The target was an autoinducer binding domain-containing protein from Enterobacterales.

Target sequence: MYFSNPDINALIKLLLDKEITICGEVKYAYAVMNKSFPKEMIIINNHDSWFNKYLQGEYQLFDPVIIKSLNRVEDFYWGKDILYHQDRGGDNIFNAGEGYSIDNGHTFVLHDNVNNLAVLSVFPGENNRDDFRAMI

Starting minibinder sequence: RRRRRRAEEIKEALEERFEELEEFLDDFRERLRERAAASGSGGGAVIEYLAVLLREIFVFQYEFKELEEQ

Structure prediction before any mutation:
């Protein structure tokens, strides 16, 4: 699996931690996967408590943000309503994410020609939501 | 010994490309901040920056994946 190189991923983490500050104090996630192997998704982020839980639960298989990203090329803002994903399983990602401040965000999407998906999501949190939306 | 030299060459190429990427993004971010300060608005520009950031980190990550398979 070629997205799993720890040296490369550590450099990307350093870069993202530095560059995301243009958005203020926010959480972020850079997620990359081959669409045929979503269980092997790699997530570089500054929100380990949530994304460790996310990967252990394999939430990418029913995450409505990922599903929407698979079907579009344009970036998009999303709120709490997208997280209610009742038709894909017994639990929804909103219940799992309660208390982690991931109820809204803006997601950027990249597809390549060999079946990979890459997304960058920015989560401003409650305190920064209005400022973040005005800035973008 | 040849394997060690090859690995050192890949590491050096990775570090050089990463430094070039850092310099590019630092310059781009600074120009966006200057534009935002001049106009009093940072909209659109932040969207453009984040889209570029995603593309550049994916290209960087993908570019080096095959060098490790050798």
């Amino acid at each position: 699996m070629y997205f799993s190189n720890p040296d490369i991923n550590a450099l990307i983490k350093l870069l993202l931690d530095k560059e995301i500050t243009i958005c203020g104090e926010v959480k972020y996630a850079y997620a990359v996967m081959n669409k045929s192997f979503p269980k092997e998704m790699i997530i570089i982020n500054n929100h380990d408590s949530w994304f460790n839980k996310y990967l252990q639960g394999e939430y990418q298989l029913f995450d409505p943000v990922i599903i929407k990203s698979l079907n579009r090329v344009e970036d998009f803002y999303w709120g709490k309503d997208i997280l209610y994903h009742q038709d894909r399983g017994g639990d929804n990602i909103f219940n799992a994410g309660e208390g982690y401040s991931i109820d809204n965000g803006h997601t950027f999407v990249l597809h390549d020609n060999v079946n990979n998906l890459a997304v960058l999501s920015v989560f401003p949190g409650e305190n920064n939501r209005d400022d973040f939306r005005a800035m973008i | 010994r040849r394997r060690r030299r090859r690995a050192e060459e890949i590491k050096e190429a990775l570090e050089e490309r990463f430094e070039e990427l850092e310099e590019f993004l630092d310059d781009f971010r600074e120009r966006l901040r200057e534009r935002a300060a001049a106009s009093g608005s940072g909209g659109g520009a932040v969207i453009e920056y984040l889209a570029v950031l995603l593309r550049e980190i994916f290209v960087f990550q993908y570019e080096f994946k095959e060098l490790e398979e050798q």

All structures and binding effects described here were predicted by computation, and none was measured.

## Candidate 1

I47R/L54A, both in the binder's second helix, gave a better predicted binder than the start and became the working design. I47 had rested against target H106, F108 and I136; arginine kept the latter two and formed a salt bridge with target D75. L54 had pressed against a broad patch of target strands, including Y30, F108, L110 and L120, whereas alanine touched only L120. The charge pair may have helped, as may relief of crowding at position 54, but neither edit was tested alone.

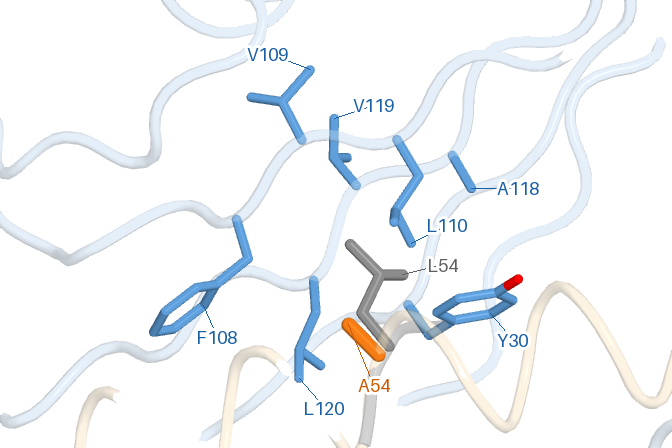
L54A near target Y30, F108, L110 and L120, with the old side chain gray, the new one orange and target residues blue. Throughout, dashed lines are the polar contacts of just the one model drawn; the text counts only contacts that most of the models share.

## Candidate 2

Computed binding went down sharply with L21F/I57Y, and the pair was discarded. Position 21 in the first helix still met target L15, and position 57 in the second still lay against target I12, L15, L16 and Y30. Nearby, binder L53 lost target L15. The aromatic rings may have been too bulky for sites that suited aliphatic side chains, although their unchanged partners left the size of the drop unexplained.

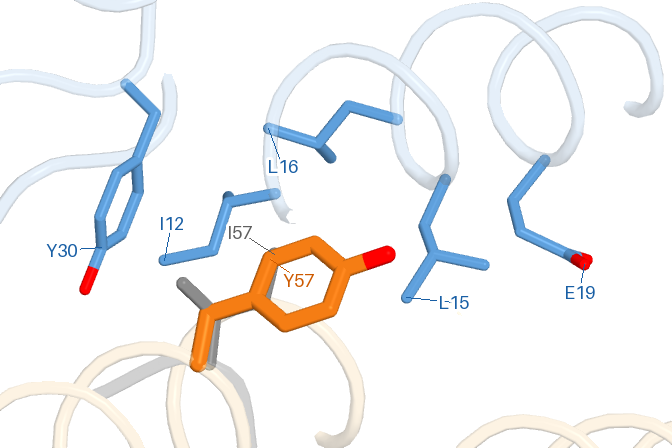
I57Y among target I12, L15, L16, E19 and Y30.

## Candidate 3

The first-helix edits L14S/L25Y were predicted to be very harmful and were not kept. L14 had covered target I8 and L11, which the small, polar serine hardly reached. Tyrosine at 25 lay against target E19 instead of L15. Both edits thus withdrew a leucine from the hydrophobic face of a target helix, a plausible cause of the loss.

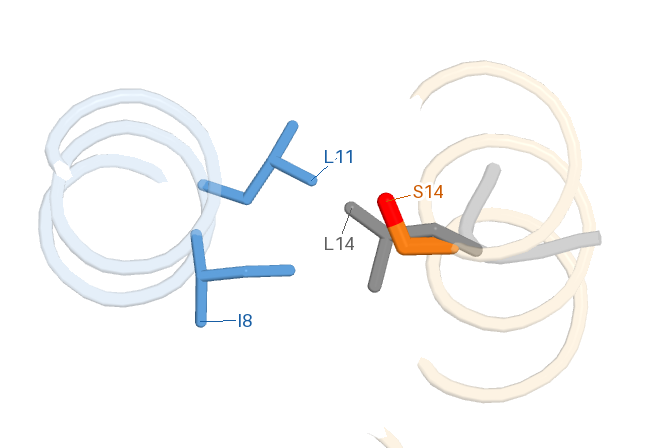
L14S beside target I8 and L11.

## Candidate 4

D26E/F58I left computed binding about level, and the working design stood. In the first helix, D26 had sat near the like-charged target E19, while glutamate made no lasting contact. In the second, F58 had touched target L110, H111, D112, N116 and A118; isoleucine retained L110 and A118 and added Y30. An aromatic ring therefore seemed dispensable here.

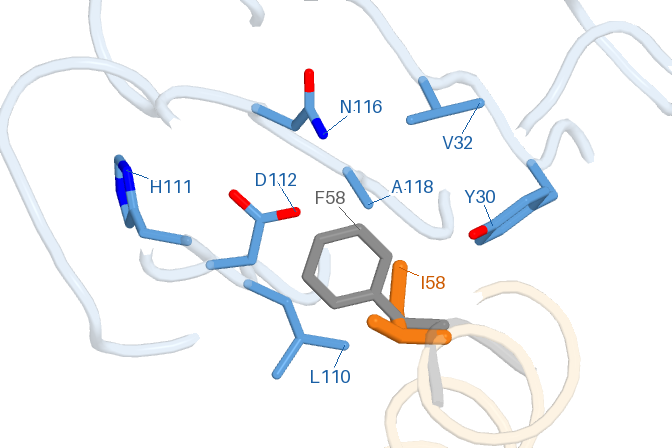
F58I with target Y30, L110, D112, N116 and A118.

## Candidate 5

D26E/F58H was predicted to be harmless, but offered no gain and was not adopted. E26 again stayed clear of target E19. Histidine at 58 remained against target A118 and exchanged the rest of phenylalanine's packing for hydrogen bonds to target Y30 and D112. At this partly polar site, those bonds may have offset the lost nonpolar contact.

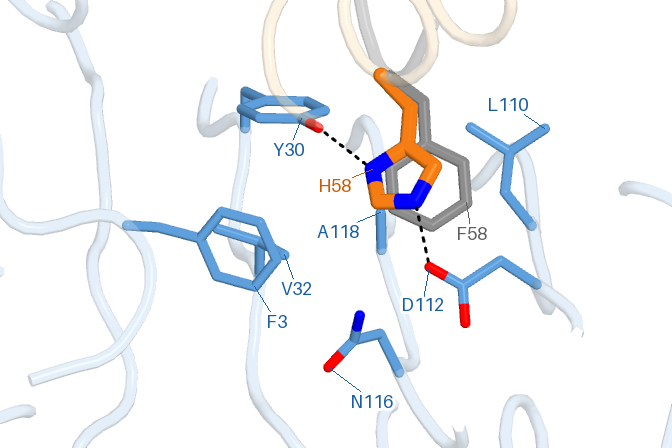
F58H near target Y30, D112 and A118.

## Candidate 6

L21Y/R47Y made a much poorer predicted binder than the working design and was dropped. Tyrosine at 21 lost leucine's contact with target L15 and found no stable replacement. Tyrosine at 47 lay against target H106, F108, F132 and R133 but could not preserve the salt bridge to target D75. Binder L14 also parted from target L11. The new aromatic contacts apparently failed to make up for these losses.

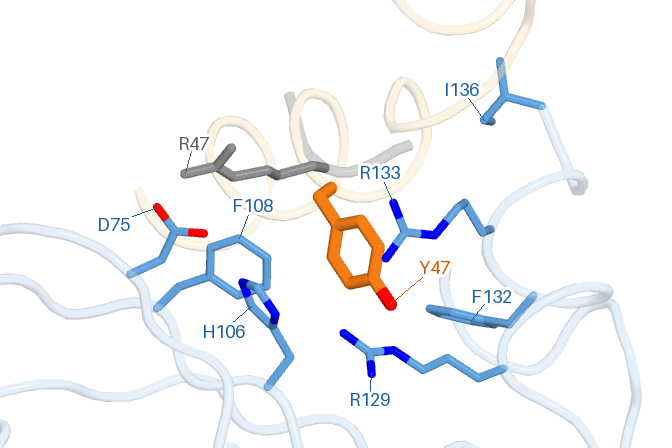
R47Y with target D75, H106, F108, F132 and R133.

## Candidate 7

With L25H/A51P, computed binding went down, so neither edit was retained. Histidine at 25 touched target E19 in place of L15, as tyrosine had. Proline at 51 kept alanine's contact with target F108, but it lacks a backbone amide hydrogen and may have strained the second helix. Either change could have accounted for the decline.

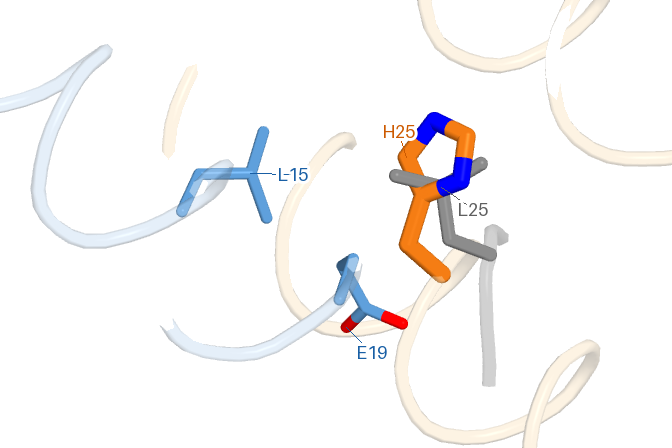
L25H beside target L15 and E19.

## Candidate 8

The single edit L50Y was predicted to be neutral and was not carried forward. Leucine, in the second helix, had contacted target C23 and F108. Tyrosine kept F108, left C23 and reached target I20, I22 and V122. The site appeared to have room for a ring, although the wider contact brought no computed benefit.

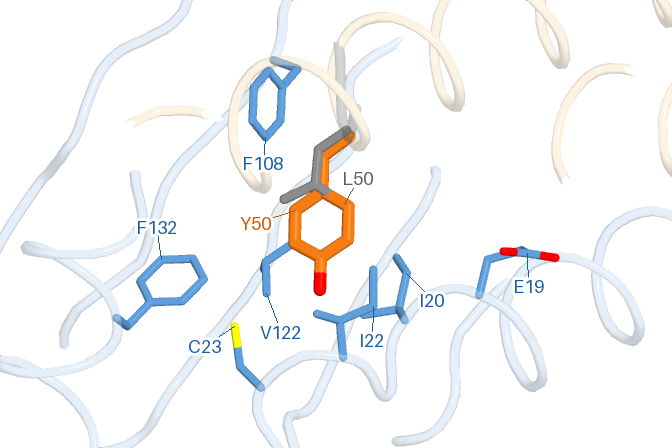
L50Y among target I20, I22, C23, F108 and V122.

## Candidate 9

Computed binding went down steeply for L25P/R29A/L50T/R55M, leaving the working design in place. Proline at 25 gave up target L15 and probably disturbed the first helix, while alanine at 29 removed a salt bridge to target E19 and a contact with target I22. In the second helix, threonine at 50 kept leucine's partners, but methionine at 55 only grazed target L110, where arginine had rested. The damage could not be assigned to any one edit.

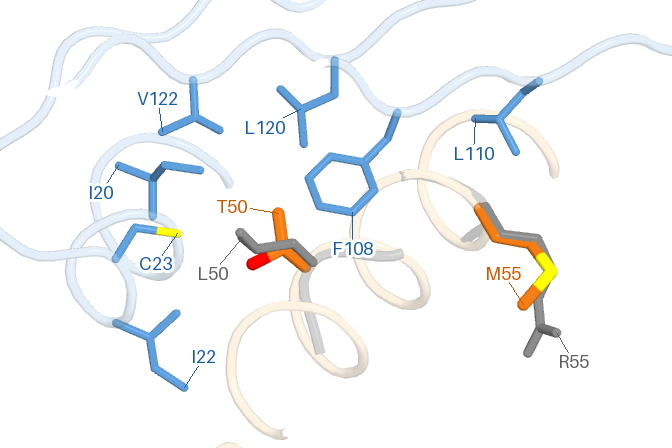
L50T/R55M with target C23, F108 and L110.

## Candidate 10

G42A/F58Y was neither a better nor a poorer predicted binder and was set aside. Position 42, in a binder loop, had no persistent target contact before or after. Tyrosine at 58 touched target F3, V32 and A118 and hydrogen-bonded to target D112 and N116. As with isoleucine and histidine, a different set of interactions seemed to serve about equally well.

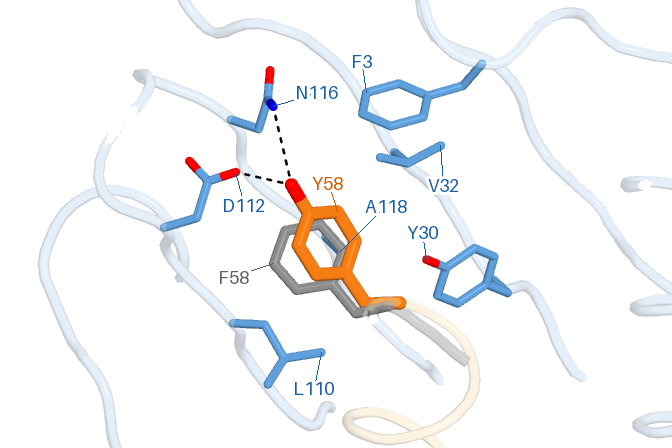
F58Y near target F3, V32, D112, N116 and A118.

## Candidate 11

F18V/F64W was predicted to be harmful and was rejected. F18 in the first helix had spanned target L11 and L15, but the shorter valine reached only L11. Toward the end of the second helix, tryptophan at 64 kept target I8 and lost target N5. Thinner coverage of the target helix, excess bulk at 64, or both may have been responsible.

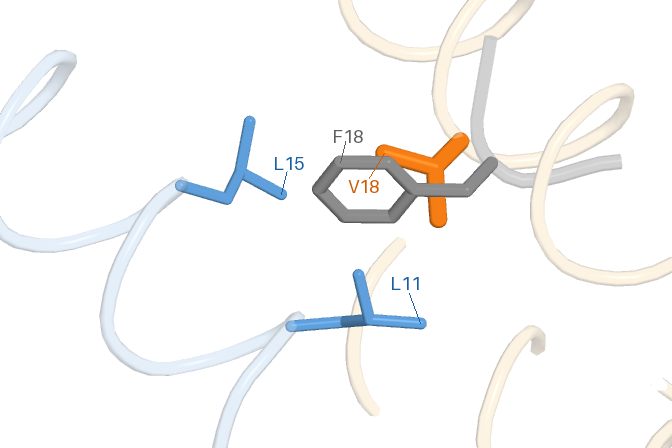
F18V beside target L11 and L15.

## Candidate 12

Computed binding went up with F64M, which joined I47R/L54A in the working design. Phenylalanine had touched target N5 and I8, whereas methionine touched only I8. The gain belonged to this edit alone, yet no new contact explained it. A flexible, slimmer hydrophobic side chain may simply have fitted against target I8 more comfortably than a ring.

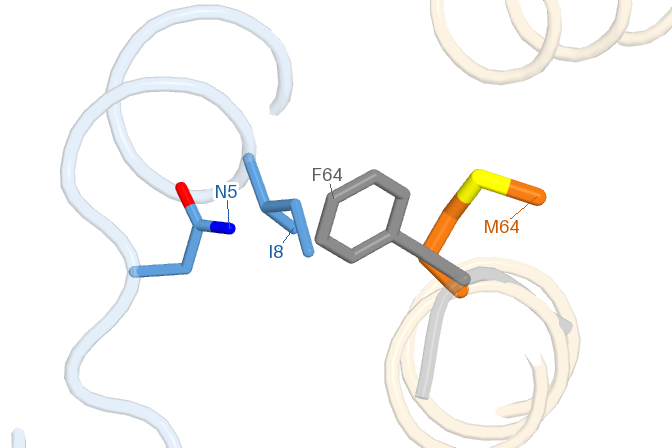
F64M next to target N5 and I8.

## Candidate 13

L25A/R29S/V46P/A54F yielded a poorer predicted binder than the updated working design and was not kept. Alanine at 25 traded target L15 for E19, serine at 29 lost the salt bridge to target E19, and proline at 46 kept valine's contacts with target I22 and M135. Phenylalanine at 54 regained the strand patch once covered by leucine, while binder L53 lost target L15 and L16. The ring may have wedged the second helix outward, though the first-helix losses could also have explained the result.

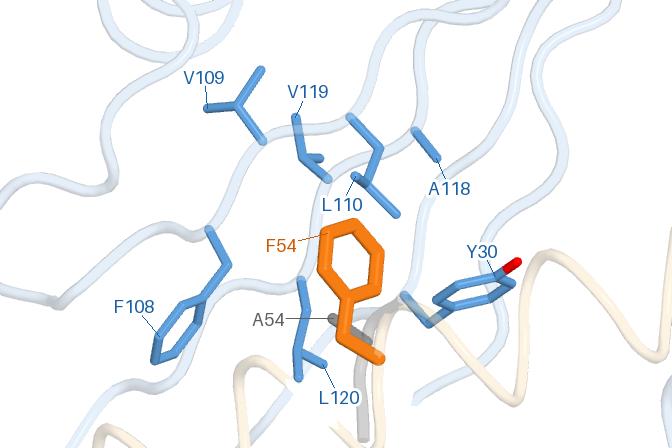
A54F against target Y30, F108, L110, A118 and L120.

## Candidate 14

The pair L14D/A51S was predicted to be harmful, and the working design was unchanged. L14 had contacted target D7, I8 and L11, of which aspartate kept only I8. Serine at 51 still met target F108. As with the earlier serine at 14, a short polar residue probably covered this hydrophobic patch poorly, and a negative charge near target D7 may have added to the cost.

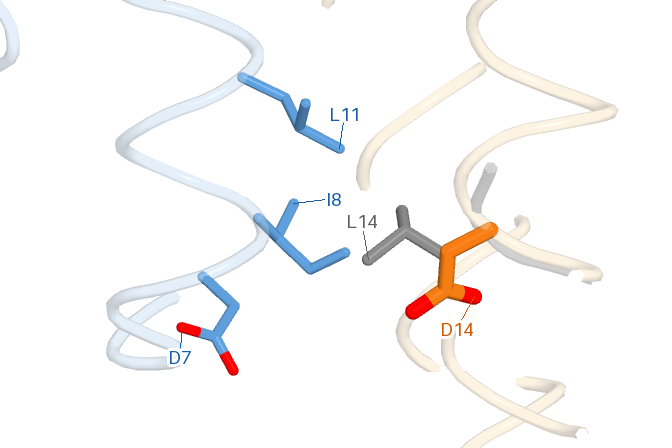
L14D with target D7, I8 and L11.

## Candidate 15

V46N/Y49F/Q61H/K65T, all in the second helix, was predicted to be helpful and entered the working design. Asparagine at 46 replaced valine's packing against target I22 and M135 with a hydrogen bond to the M135 backbone. Phenylalanine at 49 stayed against target E19 but lost the hydrogen bond to it, along with the contact to target I22.

Histidine at 61 preserved glutamine's contacts with target I12 and Y30, including the Y30 hydrogen bond. It also lay against target F3 and hydrogen-bonded to the F3 backbone and to target N9. Threonine at 65 settled against target Y2, which lysine had only brushed. Closer engagement of the target's N-terminal segment was a plausible source of the gain, but no edit was isolated.

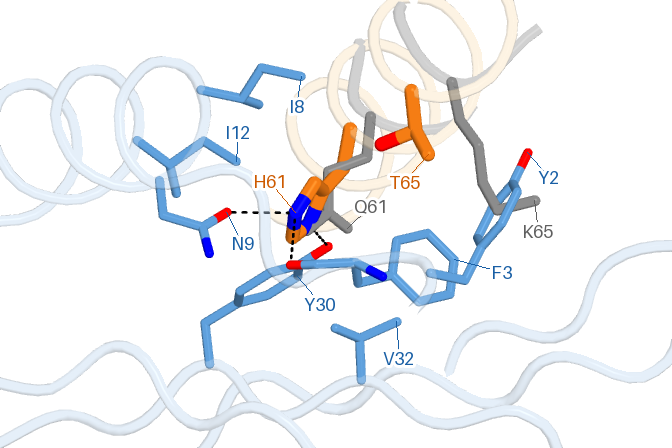
Q61H/K65T near target Y2, F3, N9, I12 and Y30.

## Candidate 16

K11M made no appreciable difference to computed binding and was not adopted. Lysine at this first-helix position had made no lasting target contact, and methionine only skimmed target D7. The position seemed too peripheral for the swap to matter.

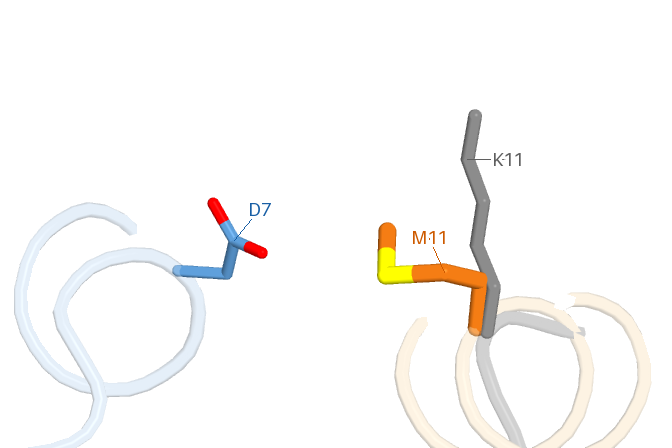
K11M near target D7.

## Candidate 17

A54W/H61L produced a far poorer predicted binder and was discarded. Where alanine had touched only target L120, tryptophan spread across the strand patch, including target Y30, F108 and L110. Leucine at 61 stayed against target F3, I12 and Y30 but lost all of histidine's hydrogen bonds. Binder F58 also lost target V32 and N116. Crowding at 54 and unsatisfied polar groups around 61 were both plausible causes.

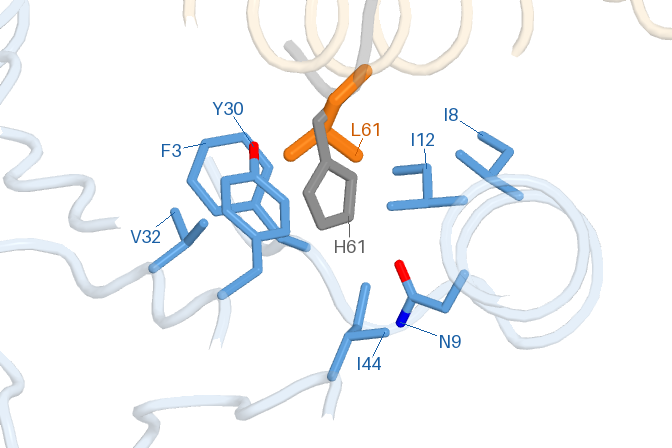
H61L among target F3, N9, I12 and Y30.

## The best design and what the predictions favored

The best design was candidate 15, which carried V46N/I47R/Y49F/L54A/Q61H/F64M/K65T. It was a far better predicted binder than the start, and its interface was modelled with confidence.

Final sequence: RRRRRRAEEIKEALEERFEELEEFLDDFRERLRERAAASGSGGGANREFLAVLAREIFVFHYEMTELEEQ

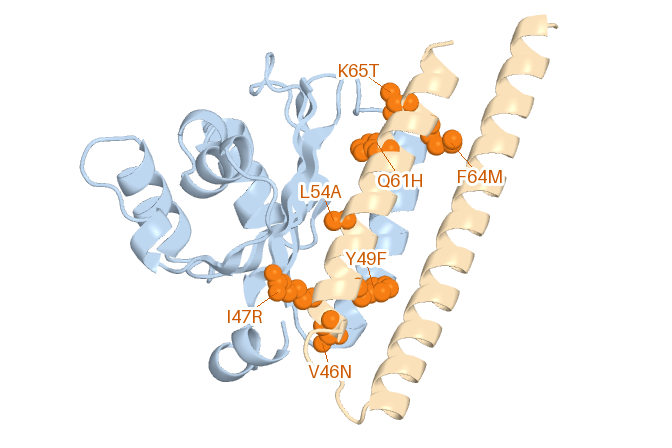
The whole final complex, with the target pale blue, the binder pale orange and side chains that differ from the start as orange spheres.

The predictions favored a hydrophobic binder face against target I8, L11, I12 and L15, supplied by L14, F18, L21 and L25 on the first helix and by L53, I57, F60 and M64 on the second. Methionine at 64 was the only improvement isolated by a single edit. Around this face, the favored design placed arginines at 29 and 47 opposite target E19 and D75, asparagine at 46 by the target M135 backbone, and a hydrogen-bonding histidine at 61 among target F3, N9 and Y30.

Against the target strands, the predictions favored a small residue at binder position 54: designs with leucine, phenylalanine or tryptophan touched more of the target there yet fared worse than those with alanine, always alongside other edits. Position 50 tolerated tyrosine, and position 58 accepted isoleucine, histidine or tyrosine in place of phenylalanine.

The changes to avoid, inferred from combined edits, were short polar residues at 14, a smaller side chain at 18, aromatic rings at 21 or 57, replacement of L25, prolines within the helices, and loss of either salt bridge or of the hydrogen bonds at 61.